# Nanobody mutants against LytR

The target is the sensory transduction protein LytR from Bacteroides ovatus.

Target sequence: MTTAPKLEQLLEYLGGAVPTPHYRERFLVSRKDEYITIEVQNVCFIHSQQNITRLYLTDGTSATIPYTLDQLEKEMNPASFFRANRQHMIQVRHIKKVSNWFNYKLKVEMNGYPQEEILISREKAATFKKWLDK

Starting nanobody, numbered sequentially along the chain: DVQLVESGGGLVQPGGSLRLSCAASGDLFNIVAIGWYRQAPGKQRELVATIVYGIRKVYADSVKGRFTISRDNAKNTVYLQMNSLRPEDTAVYYCNAIKATDGGSEKDYWGQGTLVTVSS

The two are predicted to dock like this:
């Protein structure tokens, strides 16, 4: 071994060693007679009720998945997904509008789901607005 | 079509144990979740435990560490082992299955319920 290979290995490590985060790209879900994959860009929002987690998709369909929102918060790209509250995680590309709501909360409407009431608490509102302005 | 039949409910003293069984029959191909809910008098039905896609066991916080859900695929039966029972566990326990359908919808199926009473 020469000094040059060790220095080159160190430089390569520094230049190539910055890990690219590996975020979840898709979900495997069941349909009637088959399994399908759902690409994460097609997920409008994720809703948890009584610890059961469902994807709500851009085509108006939904699917149960075996993960919690706490687990997904670690796996989903934070540039695209935001934990709005205990029950909701939303994707920025599918936000239709954000409105002021009672008690200094924000209301988020998702494309295709006007009936879903997604609220951002007073405490999270500033963080959420900063997250949107990127 | 899915049919769910619960059994194993009864009267038990605080600190005791019961095992509930849910026998599933019919078209079981696309069940995405199967498990247990309960409803006490004057309260809303709440999740107790479920198995999602046969791989993730989900428990309500109030039963974690005391209740265990399991499945026997050969018998198409789901069990709820309830240990360290408390008076607040008194409820009708329902088996529930969530079935994936055509068109991306999901449908719930419910059993008739089995009563669990925890009292001295």
């Amino acid at each position: 071994m020469t000094t040059a290979p060790k220095l080159e290995q160190l430089l390569e490590y520094l230049g190539g060693a910055v890990p690219t985060p590996h975020y979840r790209e898709r979900f495997l879900v069941s349909r009637k007679d088959e399994y399908i994959t759902i690409e994460v860009q097609n997920v409008c929002f994720i809703h948890s009720q009584q610890n059961i987690t469902r994807l709500y998709l851009t085509d108006g369909t939904s699917a149960t998945i075996p993960y919690t929102l706490d687990q997904l918060e670690k796996e989903m790209n934070p540039a695209s997904f935001f934990r709005a509250n205990r029950q909701h995680m939303i994707q920025v590309r599918h936000i239709k509008k954000v409105s002021n709501w009672f008690n200094y909360k924000l209301k988020v409407e998702m494309n295709g789901y006007p009936q879903e009431e997604i609220l951002i608490s007073r405490e999270k509102a500033a963080t959420f607005k900063k997250w949107l302005d990127k | 079509d899915v049919q769910l039949v619960e059994s194993g409910g009864g009267l038990v003293q605080p600190g005791g144990s019961l095992r509930l069984s849910c026998a599933a029959s019919g078209d079981l191909f696309n069940i995405v979740a199967i498990g247990w809910y309960r409803q006490a008098p004057g309260k809303q039905r709440e999740l107790v435990a479920t198995i999602v896609y046969g791989i993730r066991k989900v428990y309500a916080d109030s039963v974690k560490g005391r209740f265990t859900i399991s499945r026997d695929n050969a018998k198409n039966t789901v069990y709820l082992q309830m240990n360290s029972l408390r008076p607040e566990d008194t409820a009708v326990y329902y088996c529930n299955a969530i079935k994936a359908t055509d068109g991306g919808s999901e449908k719930d199926y419910w059993g008739q319920g089995t009563l669990v009473t925890v009292s001295s």

Nothing here is measured in a lab: every structure and outcome is a computed prediction.

## 1. N30E

Binder Asn30, in CDR1, rests against target Lys32. Does N30E leave predicted binding unchanged?

No, it goes down. The mutant cannot be placed reliably, so contacts do not explain why an acid beside lysine fails to help.

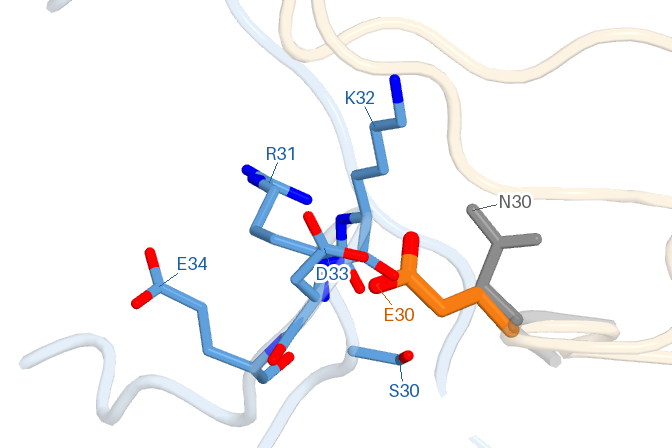
N30E is overlaid near Lys32 and Asp33, with the old side chain gray, the new orange and target residues blue. Dashes in these pictures mark polar contacts in a single prediction; the text goes by what most predictions agree on, which may be fewer bonds.

## 2. A100E

In CDR3, Ala100 lies against target Arg31. Is A100E a substitution you would regret ordering?

Probably; predicted binding gets far worse. No dependable pose emerges, but glutamate may be too large here, despite the neighbouring positive charge.

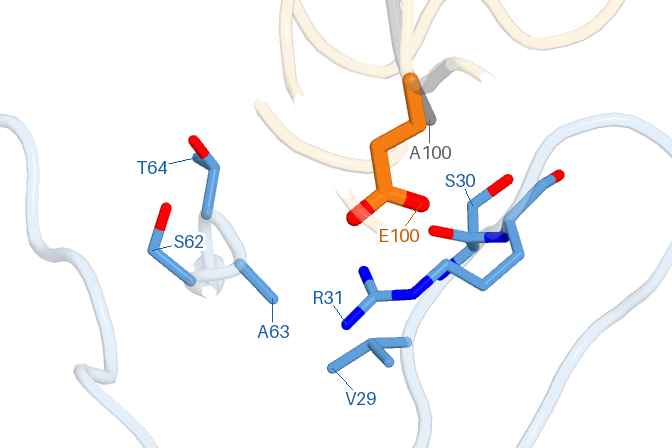
A100E is overlaid near target Ser30 and Arg31.

## 3. R56Q

Arg56, in CDR2, packs against target Pro66 and hydrogen-bonds to its backbone and to Gln71. Would R56Q be worth keeping?

No, predicted binding declines steeply, leaving the pose uncertain. Glutamine plausibly offers too little reach for those bonds and too little nonpolar surface for proline.

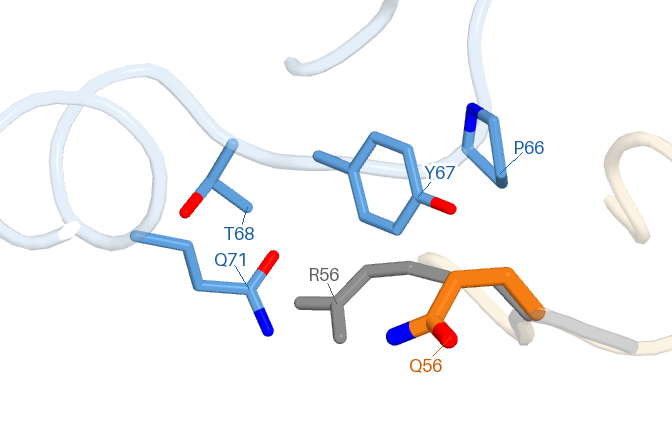
R56Q is overlaid near target Pro66 and Gln71.

## 4. N30Y/D102Y

Binder Asn30 and CDR3's Asp102 both touch target Lys32, the aspartate forming a salt bridge. Would N30Y/D102Y give a better binder?

No, it is predicted to be far worse, with no trustworthy pose. Lost charge pairing or added bulk could be responsible.

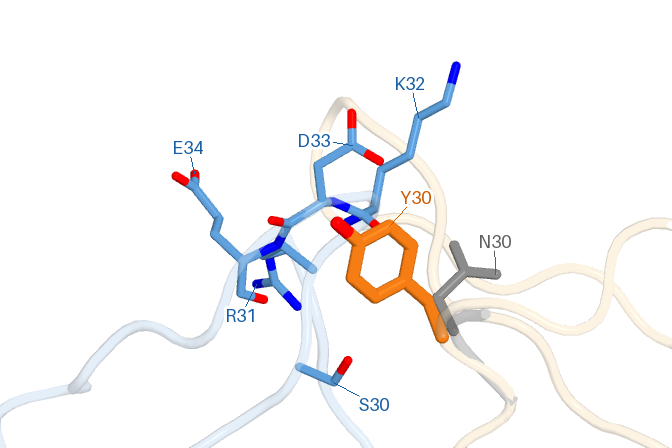
N30Y is overlaid near target Lys32 and Asp33.

## 5. V32K

CDR1's Val32 contacts target Thr64. Is it true that V32K leaves modelled binding unaffected?

No, it drops sharply. The complex is uncertain, but a long, charged side chain probably suits this small contact poorly.

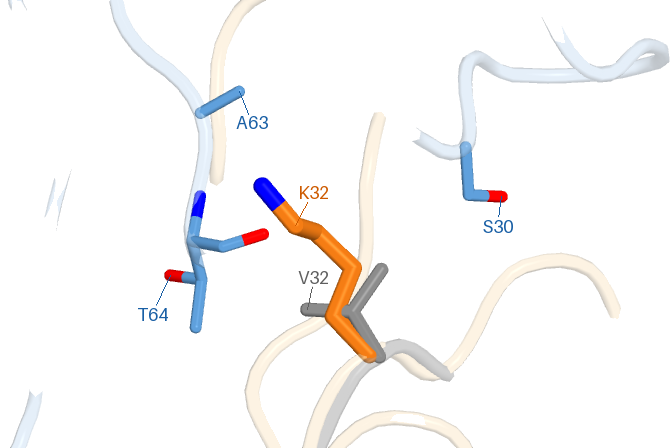
V32K is overlaid near target Ala63 and Thr64.

## 6. V52M

CDR2's Val52 leans on target Pro66. How would you characterise the effect of V52M?

Predicted binding is impaired, and no convincing pose results. Long, flexible methionine may fit less well than a compact, branched side chain.

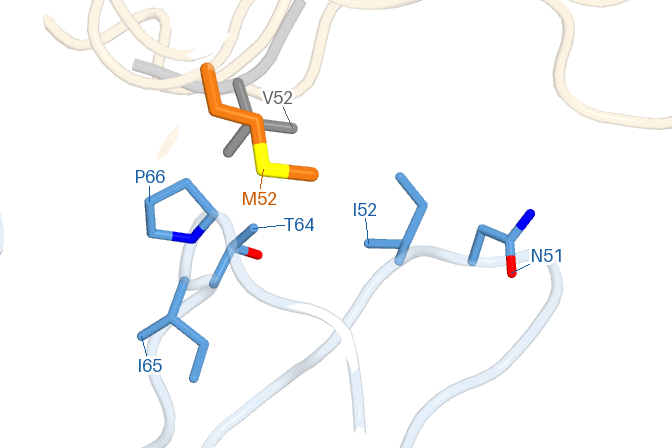
V52M is shown with target Ile52, Thr64 and Pro66.

## 7. T50S/D102L

CDR2's Thr50 grazes target Ile52, while binder Asp102 pairs with target Lys32. Does T50S/D102L leave predicted binding unchanged?

No, it falls a long way, with no reliable placement. Both mutants lacking Asp102 fare badly, suggesting its charge matters, though neither isolates it.

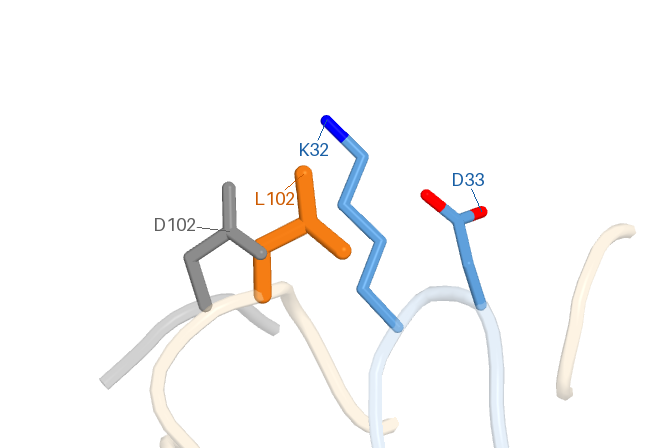
D102L is overlaid near target Lys32 and Asp33.

## 8. I98L

CDR3's Ile98 only brushes target Arg54 and Thr64. Would you regret ordering I98L?

No, predicted binding improves greatly, and this becomes the baseline. Leu98 remains peripheral, but other contacts shift. Binder Thr50 now packs against target Ile52, while Arg56 reaches target Thr68 and moves its hydrogen bond from the backbone of Pro66 to that of Asn51. Framework Arg45 and Leu47 lose their backbone hydrogen bonds to target Gln50. Leucine may act indirectly, changing how the binder sits.

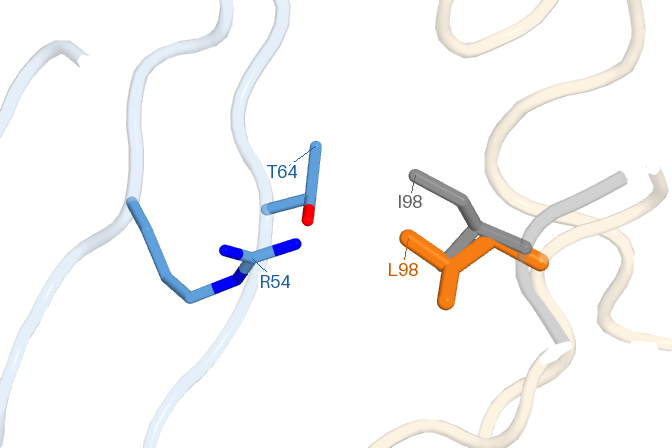
I98L is shown with target Arg54 and Thr64.

## 9. Y53Q/G103A

CDR2's Tyr53 hydrogen-bonds to the target backbone at Ser30 and Thr64 and touches Ser30, Ile65 and Pro66. CDR3's Gly103 skims target Thr61. Would Y53Q/G103A be worth keeping?

No, predicted binding declines. Gln53 retains only the Thr64 bond and Pro66 contact, and Ala103 stays marginal. Losing the aromatic ring is the likelier cause, though it is not tested alone.

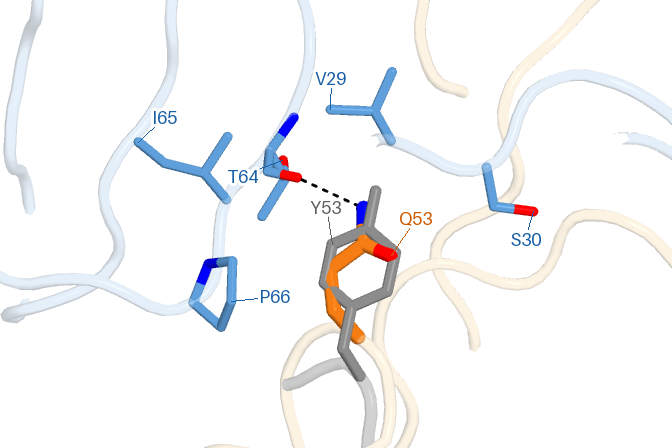
Y53Q is shown with target Ser30, Thr64 and Pro66.

## 10. F29W/T50W

CDR1's Phe29 lies along target Lys32, Asp33 and Glu34, and binder Thr50 meets target Ile52. Would F29W/T50W give a better binder than the baseline?

No, a worse one is predicted. Trp29 shifts to target Tyr35, Trp50 still meets Ile52, and framework Leu47 leaves target Gln50. Either bulky ring might disturb the fit.

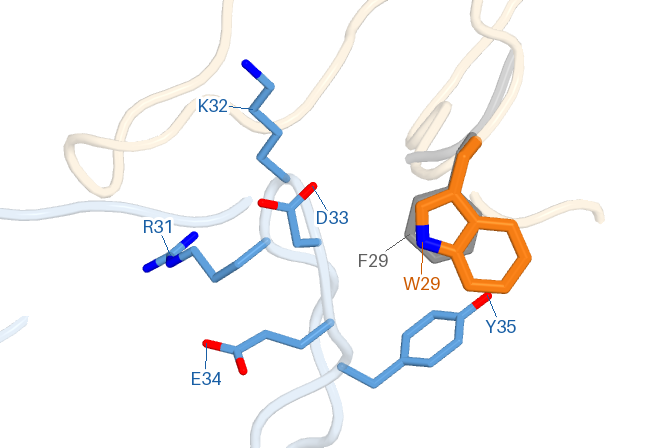
F29W is shown with target Lys32 through Tyr35.

## 11. R56Y

Binder Arg56 now touches target Pro66 and Thr68 and hydrogen-bonds to Asn51's backbone. Is it true that R56Y leaves computed binding unaffected?

No, it drops heavily, and the pose is unresolved. A rigid ring may not fit where arginine can bend.

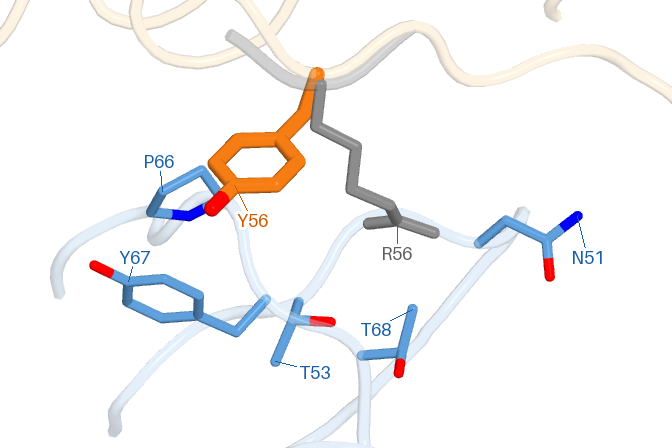
R56Y is overlaid near target Asn51, Pro66 and Thr68.

## 12. A100Y

Binder Ala100 now sits against target Ser30 and Arg31. What does A100Y do?

It severely impairs predicted binding and yields no credible pose. Together with the glutamate result, this suggests limited room.

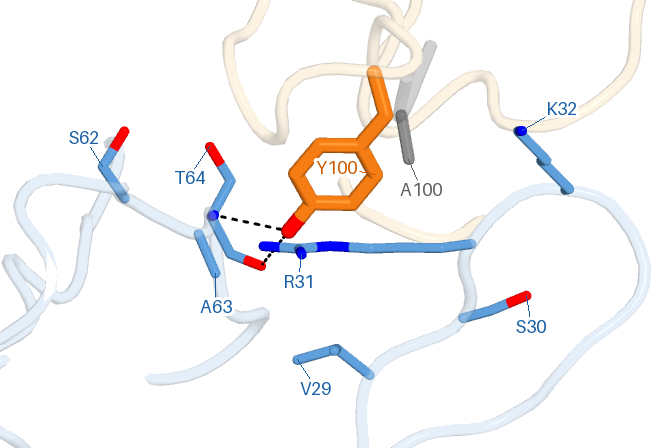
A100Y is shown with target Ser30 and Arg31.

## 13. T101Y

CDR3's Thr101 makes only glancing contact with target Arg31 and Lys32. Does T101Y leave predicted binding unchanged?

Yes, essentially, so the baseline stays. Tyr101 is equally marginal. Binder Ala100 gains a backbone hydrogen bond with target Lys32, but it and Asp102 lose packing, and Asp102 approaches the target's like-charged Glu34. These shifts may cancel.

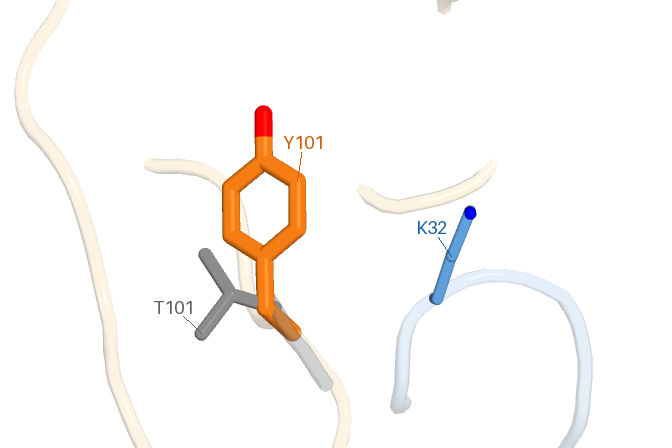
T101Y is shown with target Lys32.

## 14. R56S/G104A

Binder Arg56 contacts target Asn51, Pro66 and Thr68, while CDR3's Gly104 hydrogen-bonds backbone to backbone with target Ser62. Would you regret ordering R56S/G104A?

Probably; predicted binding gets much worse. Ser56 touches Pro66 and bonds to its backbone but loses Asn51 and Thr68. Ala104 meets target Arg31 and Thr61 but loses the Ser62 bond. Either serine's shortness or alanine's added methyl could be at fault.

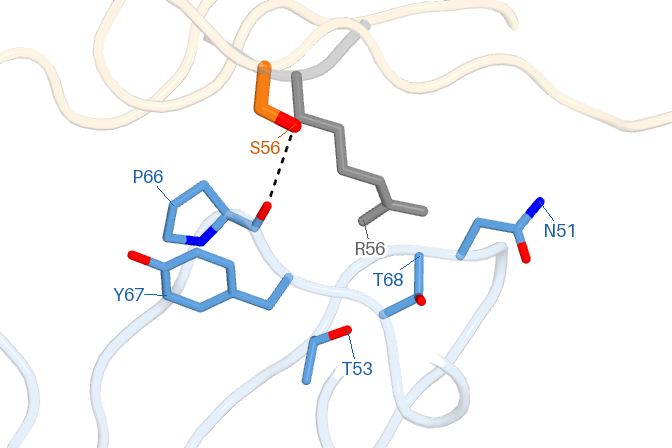
R56S is shown with target Asn51, Pro66 and Thr68.

## 15. V52I/R56L

Binder Val52 and Arg56 share target Pro66, with the arginine also reaching Asn51 and Thr68. Would V52I/R56L be worth keeping?

Yes, predicted binding improves, and both substitutions join the baseline. Binder Ile52 spans target Ile52, Thr64 and Pro66, Leu56 covers Pro66 and Tyr67, and binder Ile55 also reaches Pro66. Broader nonpolar packing apparently outweighs the lost hydrogen bonds from Arg56 to target Asn51 and Tyr53 to target Thr64. Neither substitution can be credited alone.

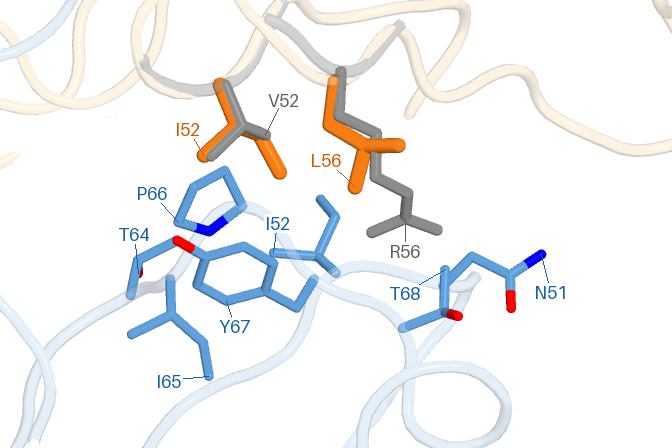
V52I/R56L is shown near target Ile52, Pro66 and Tyr67, with the old binder overlaid on the new pose.

## 16. A100S

Binder Ala100 presents its methyl group to target Ser30 and Arg31. Would A100S give a better binder than the baseline?

Yes, a better one is predicted, and it is kept. Ser100 preserves both contacts while hydrogen-bonding to the target's Ser30 side chain and the backbones of Ser30 and Lys32. Serine seems small enough to fit while adding a useful hydroxyl.

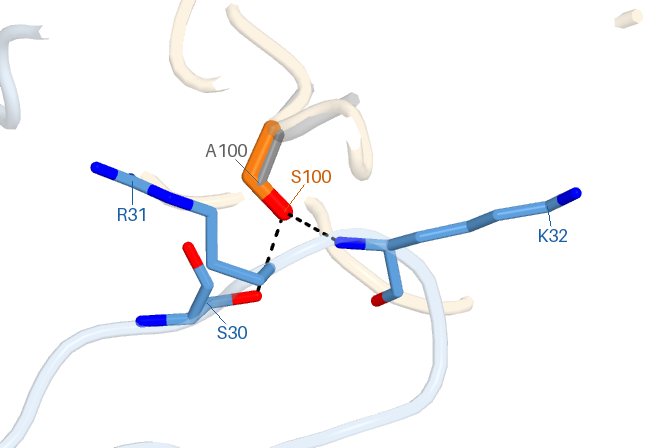
A100S is shown with target Ser30, Arg31 and Lys32.

## What the predictions favor

The best design, V52I/R56L/I98L/A100S, ranks far above the start and has a confidently predicted interface.

Final sequence: DVQLVESGGGLVQPGGSLRLSCAASGDLFNIVAIGWYRQAPGKQRELVATIIYGILKVYADSVKGRFTISRDNAKNTVYLQMNSLRPEDTAVYYCNALKSTDGGSEKDYWGQGTLVTVSS

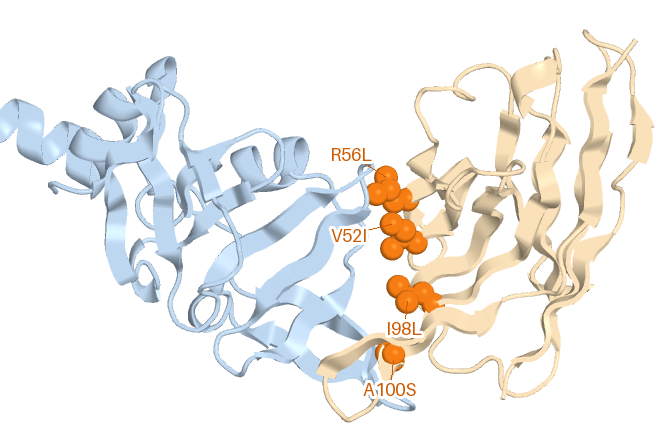
The final complex shows the target in pale blue, the binder in pale orange and the substituted side chains as orange spheres.

Around target Pro66, the predictions favor branched, nonpolar CDR2 side chains: Ile52 and Leu56 together, alongside Ile55 and aromatic Tyr53, which also hydrogen-bonds to the target backbone. Binder Leu47 and Thr50 cover target Ile52.

In CDR3, they favor leucine at 98 and small, polar serine at 100. Asp102 stays against target Lys32, and Gly104 pairs with the backbone of target Ser62. Glu106, never varied, forms a salt bridge with target Arg54 and hydrogen bonds with Thr64.

On the binder, the predictions argue against large residues at 100, glutamate at 30, lysine at 32, methionine at 52, and glutamine or tyrosine at 56. Paired substitutions also suggest caution about enlarging Phe29 and Thr50 or replacing Tyr53, Asp102 or Gly104.